Q: The target is a viral tail protein, or possibly one domain of it: MTKNNPYAQFASDTNAEKEGIWINYDLFRVLLARAGGSNAAYLKAADRKHRAMRRQGSQGVIALQRLARELLVEACIKDWQVRSEDGTFLPNTIQLPDGTIAPFNKENVEAVIFAMPNLADALNAEANNEQLYLAEELQEEAGN

The starting binder is a 112-residue nanobody: EVQLVESGGGLVQAGGSLRLSCVASGITSSRYFMAWYRQPPGNERDWVATILNELLFYADSVKGRFTVSRDNAKNTLYLQMNSLEPEDTATYYCWDFSNNIWGQGTLVTVSS

Where is the site?

A: It is mostly helical. The target offers nonpolar side chains such as Leu43, Val61, Leu64 and Leu67, alongside polar ones such as His50, Arg54, Gln65 and Asn128. Every structure and every effect on binding described here comes from computation rather than experiment. The starting nanobody has no reliably predicted position on the target. Numbering runs sequentially along each chain, without an antibody scheme.

Q: Does Glu54Asp, in CDR2, make the binder stick better?

A: No, it is predicted to bind worse. The edit keeps the negative charge on a side chain one carbon shorter. Neither version has a dependable pose, so contacts cannot explain the drop.

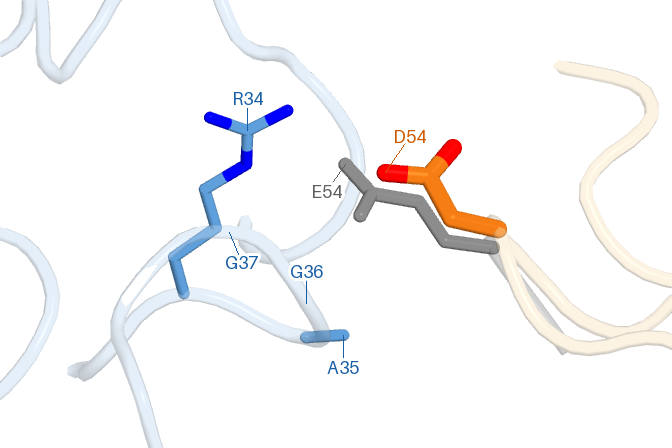
Glu54Asp is shown with the old side chain in gray, the new one in orange, and target Arg34, Ala35, Gly36 and Gly37 in blue. Throughout, dashed lines are the polar contacts of just the one model drawn; some don't hold up in repeat predictions, and the text doesn't count them.

Q: Is binding better after Tyr32His, in CDR1, or not?

A: Not better; the prediction is worse. Histidine offers a smaller, more polar ring, but the binder's placement is uncertain with either residue, leaving the cause open. The starting sequence remains the working design.

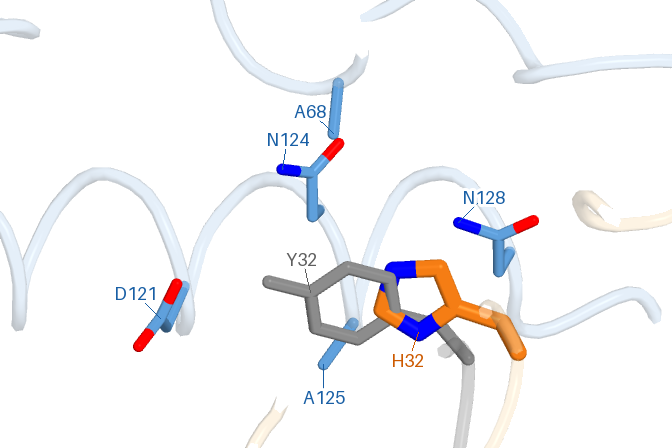
Tyr32His is shown with target Ala68, Asp121, Asn124, Ala125 and Asn128.

Q: Would Phe97Asn, in CDR3, be a gain or a loss?

A: A predicted gain. The binder now takes up a credible pose, in which Asn97 hydrogen-bonds to target Gln65. An amide can donate and accept hydrogen bonds where a phenyl ring offers mainly bulk, though removing that bulk may matter as much as adding the bond. Phe97Asn enters the working design.

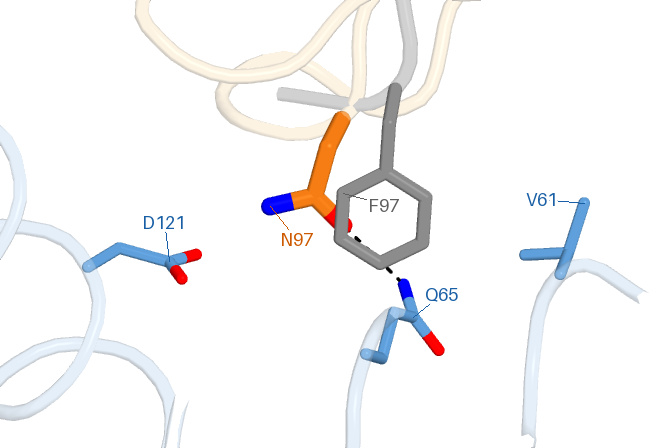
Phe97Asn is shown with target Val61, Gln65 and Asp121.

Q: How would you rate Tyr32Phe on that background?

A: Harmful, by the prediction. Tyr32 hydrogen-bonds to target Asp121 and rests against Asn124, Ala125 and Asn128. Phenylalanine lacks the hydroxyl and keeps only the Asn128 contact. The binder shifts, gaining contacts with target Leu43 and Arg54, while its Thr50 and Phe57 come off target Leu64 and Leu67. The new contacts apparently do not repay those losses.

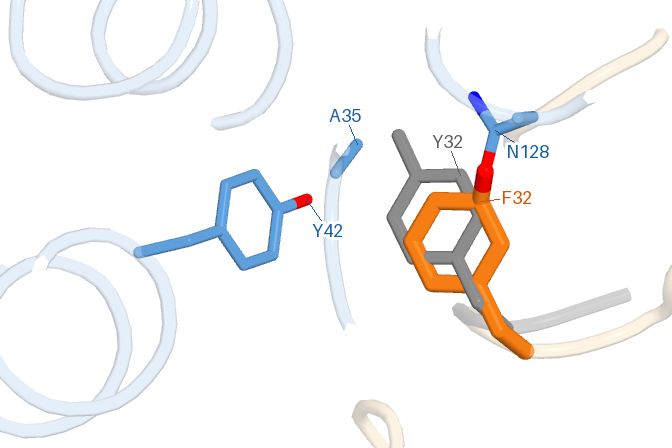
Tyr32Phe is shown with target Ala35, Tyr42 and Asn128, the old binder overlaid on the new pose.

Q: Is the effect of Phe33Asn on affinity positive, negative or null?

A: Strongly negative, as computed. Phe33, in CDR1, lies against target Leu64 and Gln65, and with asparagine there the binder has no convincing placement. A small polar amide probably cannot replace the ring's broad nonpolar contact with that helix.

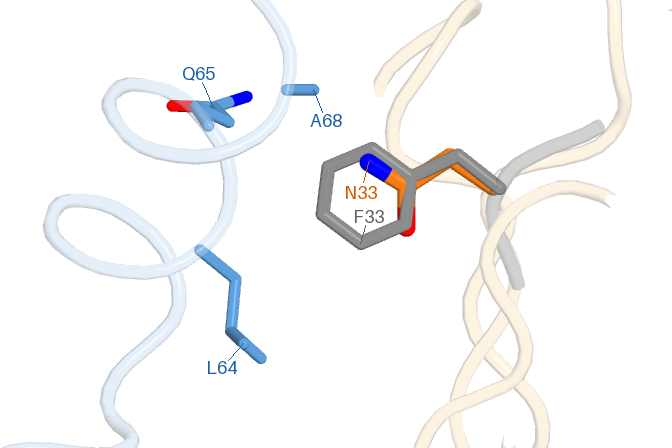
Phe33Asn is shown on the earlier design's pose, with target Leu64, Gln65 and Ala68.

Q: Does Leu52Tyr, in CDR2, make the binder hold on better?

A: No, predicted binding is far worse. Leu52 nestles against target Leu67 and Ala68, whereas the tyrosine variant finds no trustworthy pose. A long, rigid ring with a polar tip may fit poorly against this nonpolar patch.

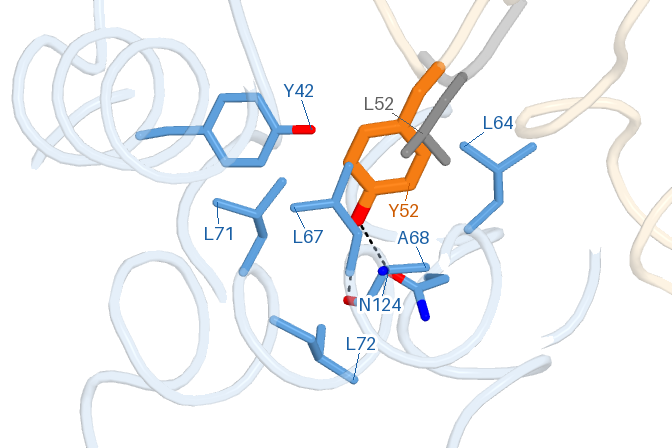
Leu52Tyr is shown with target residues including Tyr42, Leu64, Leu67, Ala68 and Leu71.

Q: Is binding better after Tyr32Asn?

A: Not better; it is predicted to be about the same. Tyrosine's hydrogen bond to target Asp121 and its neighbouring contacts disappear, and Asn32 only grazes target Arg34 and Ala35. The whole binder sits differently, so this step does not show that asparagine can do tyrosine's job. The working design keeps Tyr32.

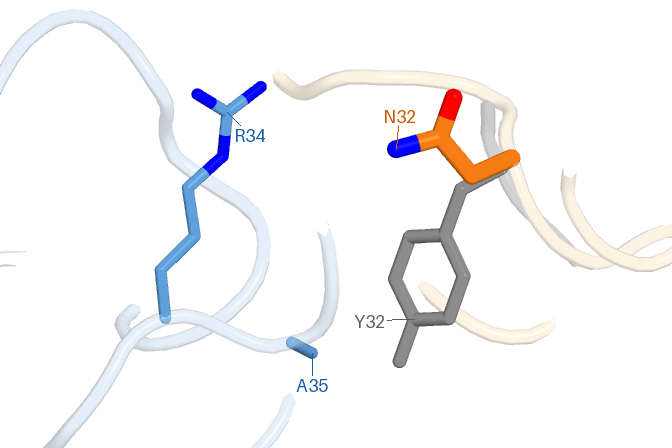
Tyr32Asn is shown with target Arg34 and Ala35, the old binder overlaid on the new pose.

Q: Would Asn97Leu be a gain or a loss?

A: Neither one, in the prediction. Asparagine's hydrogen bond to target Gln65 gives way to leucine packing against target Leu64, plus a backbone hydrogen bond to target Asn124. As the pose shifts, binder Tyr32 trades target Asp121 for Arg34, and binder Phe33 and Tyr37 reach target Leu67 and Gln59. The exchanges seem to cancel, and Asn97 stays.

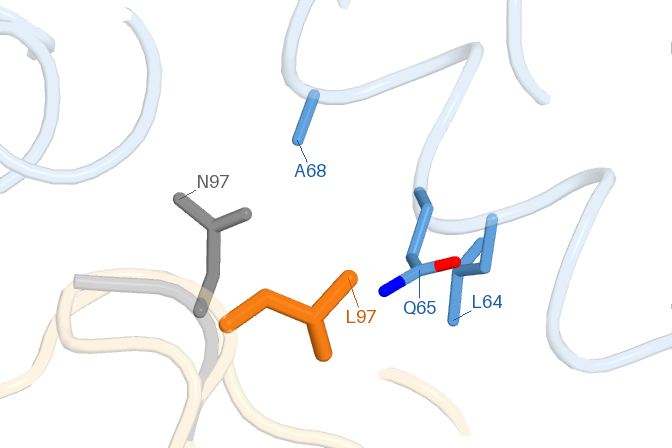
Asn97Leu is shown with target Leu64, Gln65 and Ala68, the old binder overlaid on the new pose.

Q: How does Leu55Arg, in CDR2, rate?

A: Very harmful to modelled binding. Leu55 touches target Ala46, and with arginine the binder's position becomes uncertain. Alanine's methyl group suits a hydrophobic partner and offers nothing to offset a charge, which may be the difficulty.

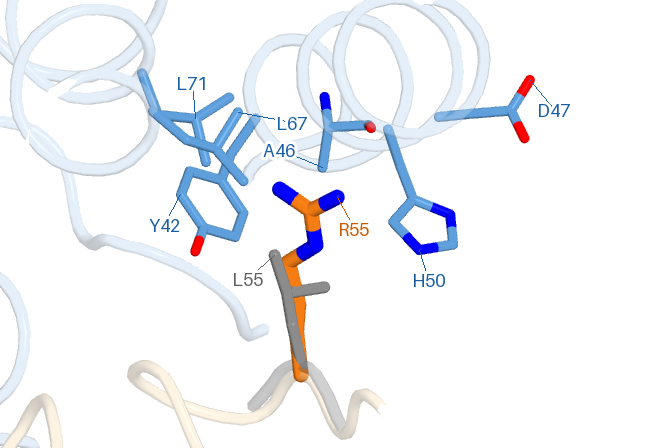
Leu55Arg is shown on the earlier design's pose, with target residues including Tyr42, Ala46, Asp47 and His50.

Q: Is the effect of Phe33Tyr positive, negative or null?

A: Negative, by a large predicted margin. Only a hydroxyl is added to the ring that covers target Leu64 and Gln65, yet no reliable pose remains. Taken with the asparagine result, this suggests the position needs a nonpolar group and has little room for a polar extension.

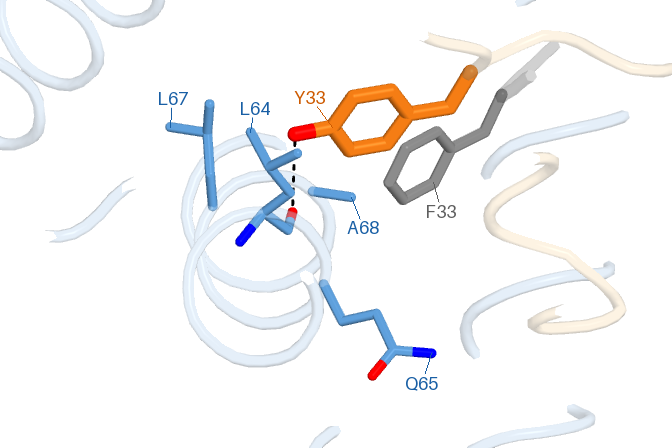
Phe33Tyr is shown with target Leu64, Gln65, Leu67 and Ala68.

Q: Does Ser30Ile, in CDR1, make the binder stick better?

A: No, computed binding stays roughly where it was. Ser30 touches target Ala125 and hydrogen-bonds to Asn128, while Ile30 makes no lasting contact. The binder shifts, with its Tyr32, Phe33 and Tyr37 finding the same new partners as in the Asn97Leu step, which may compensate. The edit is not carried forward.

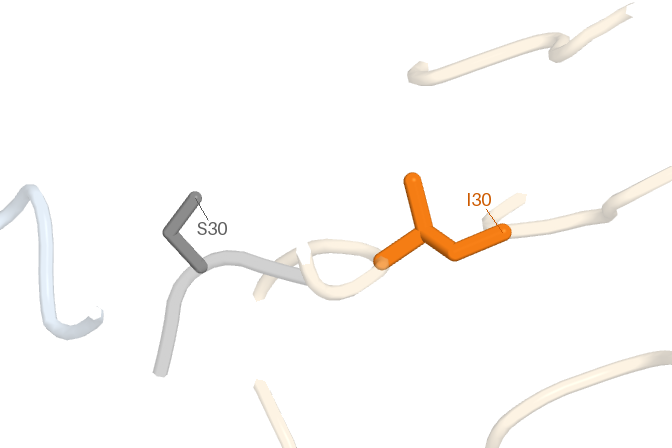
Ser30Ile is shown with the old binder overlaid on the new pose and no target residue near enough to draw.

Q: Is binding better after Tyr32Val, or not?

A: Not better; it is expected to be worse. The short, branched valine cannot hydrogen-bond to target Asp121, loses Asn124 and Ala125, and only brushes Asn128. The shifted binder gains contacts with target Arg54, Gln59 and Gly60. As with Tyr32Phe, however, its Thr50 and Phe57 leave target Leu64 and Leu67, a plausible shared cost.

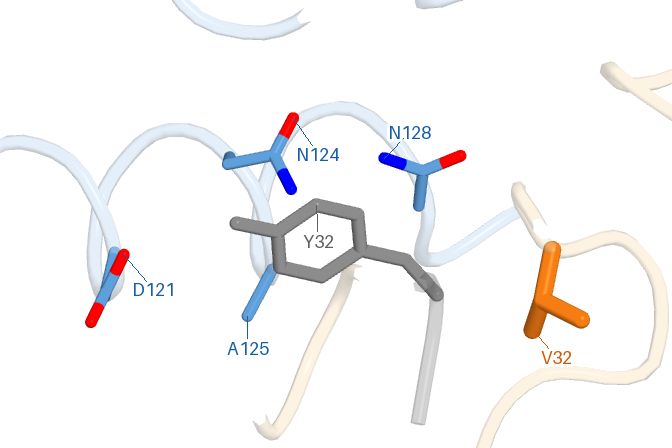
Tyr32Val is shown with target Asp121, Asn124, Ala125 and Asn128.

Q: Would Leu52Gly be a gain or a loss?

A: A large predicted loss. Glycine removes the side chain that meets target Leu67 and Ala68, and the binder no longer docks convincingly. It may also loosen the loop. Since tyrosine fares badly too, the position seems to call for a medium-sized hydrophobic residue.

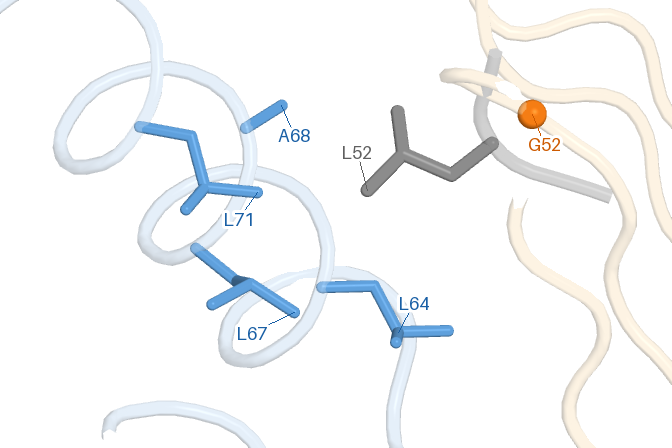
Leu52Gly is shown on the earlier design's pose, with target Leu64, Leu67, Ala68 and Leu71.

Q: How would you rate Asn97Asp?

A: Harmful, according to the prediction. Aspartate keeps the hydrogen bond to target Gln65 and adds a salt bridge to target Arg69, but it also sits near the negative charge of target Asp121. That repulsion, or the cost of stripping water from a carboxylate, may outweigh the bridge. The working design still carries only Phe97Asn.

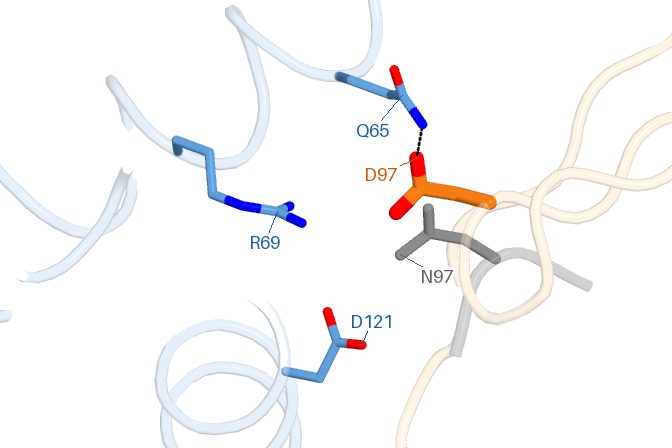
Asn97Asp is shown with target Gln65, Arg69 and Asp121.

Q: Is the effect of Asn100Ser, in CDR3, positive, negative or null?

A: Strongly positive, as computed. Asn100 has no consistent partner, whereas Ser100 hydrogen-bonds to target Gln65. In the shifted pose, binder Phe33 exchanges target Gln65 for Leu67, and framework Tyr37 bonds to the backbone of target Gln59 and leans on Gly60. Binder Tyr32 lets go of target Asp121 and Ala125.

Similar rearrangements accompany the neutral Asn97Leu and Ser30Ile steps, so the compact hydroxyl's bond to Gln65 is a plausible source of the difference. Asn100Ser joins the working design.

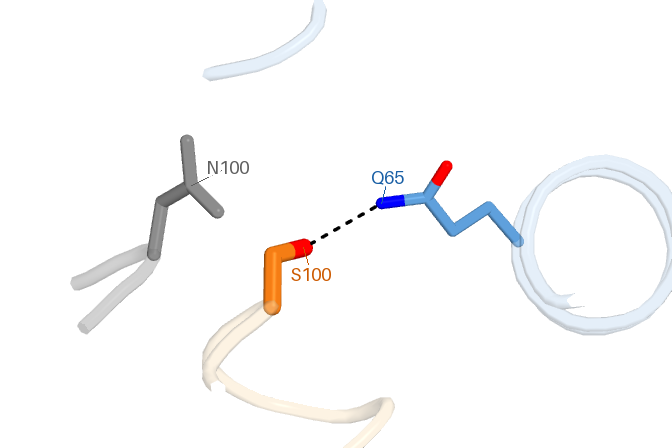
Asn100Ser is shown with target Gln65.

Q: With Ser100 in place, does Asn97Ile make the binder stick better?

A: No, it makes predicted binding far worse. Asn97 now both packs against target Leu64 and Gln65 and hydrogen-bonds to the backbone there. Isoleucine retains only the Leu64 packing, and new contacts elsewhere with target Tyr42, Gly60 and Glu130 do not rescue it.

The lost hydrogen bonds are a likely cause. Leucine's neutral result comes from a background where Asn97 lacks those backbone bonds, though isoleucine's different branching could also matter. Asn97 stays.

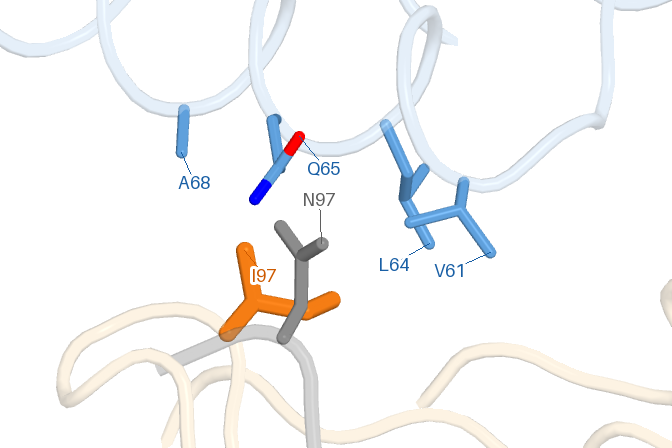
Asn97Ile is shown with target Val61, Leu64, Gln65 and Ala68.

Q: Is binding better after Leu52Ile, or not?

A: Better, yes, in the prediction. In the current pose Leu52 touches target Ala46, and Ile52 keeps that contact while adding target Tyr42. Binder Asn53 and Leu55 also settle against target Leu43, and binder Tyr32 hydrogen-bonds to target Glu130. Moving the branch toward the backbone preserves size and hydrophobicity, and seems to fit CDR2 more closely to this helix. The edit is kept.

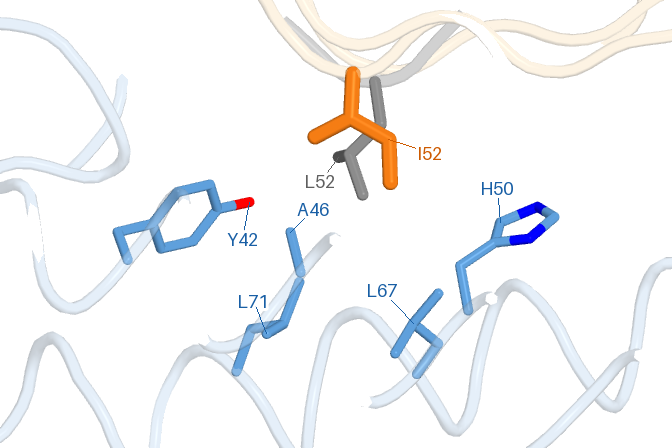
Leu52Ile is shown with target Tyr42, Ala46, His50, Leu67 and Leu71.

Q: Which design comes out best overall?

A: Leu52Ile/Phe97Asn/Asn100Ser, which is predicted to bind far better than the start and has a confidently modelled interface. Its sequence is: EVQLVESGGGLVQAGGSLRLSCVASGITSSRYFMAWYRQPPGNERDWVATIINELLFYADSVKGRFTVSRDNAKNTLYLQMNSLEPEDTATYYCWDNSNSIWGQGTLVTVSS

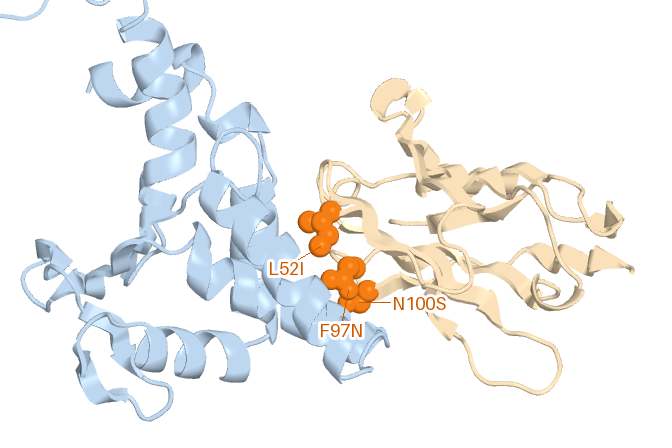
The whole complex is shown with the target in pale blue, the binder in pale orange, and the Leu52Ile/Phe97Asn/Asn100Ser side chains as orange spheres.

Q: What does this target want from a binder?

A: The predictions favor small, uncharged hydrogen-bonding side chains in CDR3: Asn97 for the backbone at target Leu64 and Gln65, and Ser100 for Gln65. They also favor closely fitted hydrophobic residues, with binder Phe33 on target Leu64, Leu67 and Ala68, binder Ile52 on target Tyr42 and Ala46, and binder Leu55 on target Leu43, Ala46 and Asp47. Binder Tyr32 meets target Asn128 and Glu130, and none of the replacements tried improves on it.

Other modelled contacts are untested by edits. Binder Tyr37 grips the target backbone at Gln59 and Val61, and binder Trp95 and Trp102 cover that valine. Binder Trp47, Thr50 and Phe57 surround target His50, while binder Asp60 forms a salt bridge with target Arg54.

On the binder, the predictions argue against polar groups at 33, a bulky ring or no side chain at 52, arginine at 55, and phenylalanine, aspartate or isoleucine at 97. Because single edits can move the whole pose, each preference is best read in the background where it appears.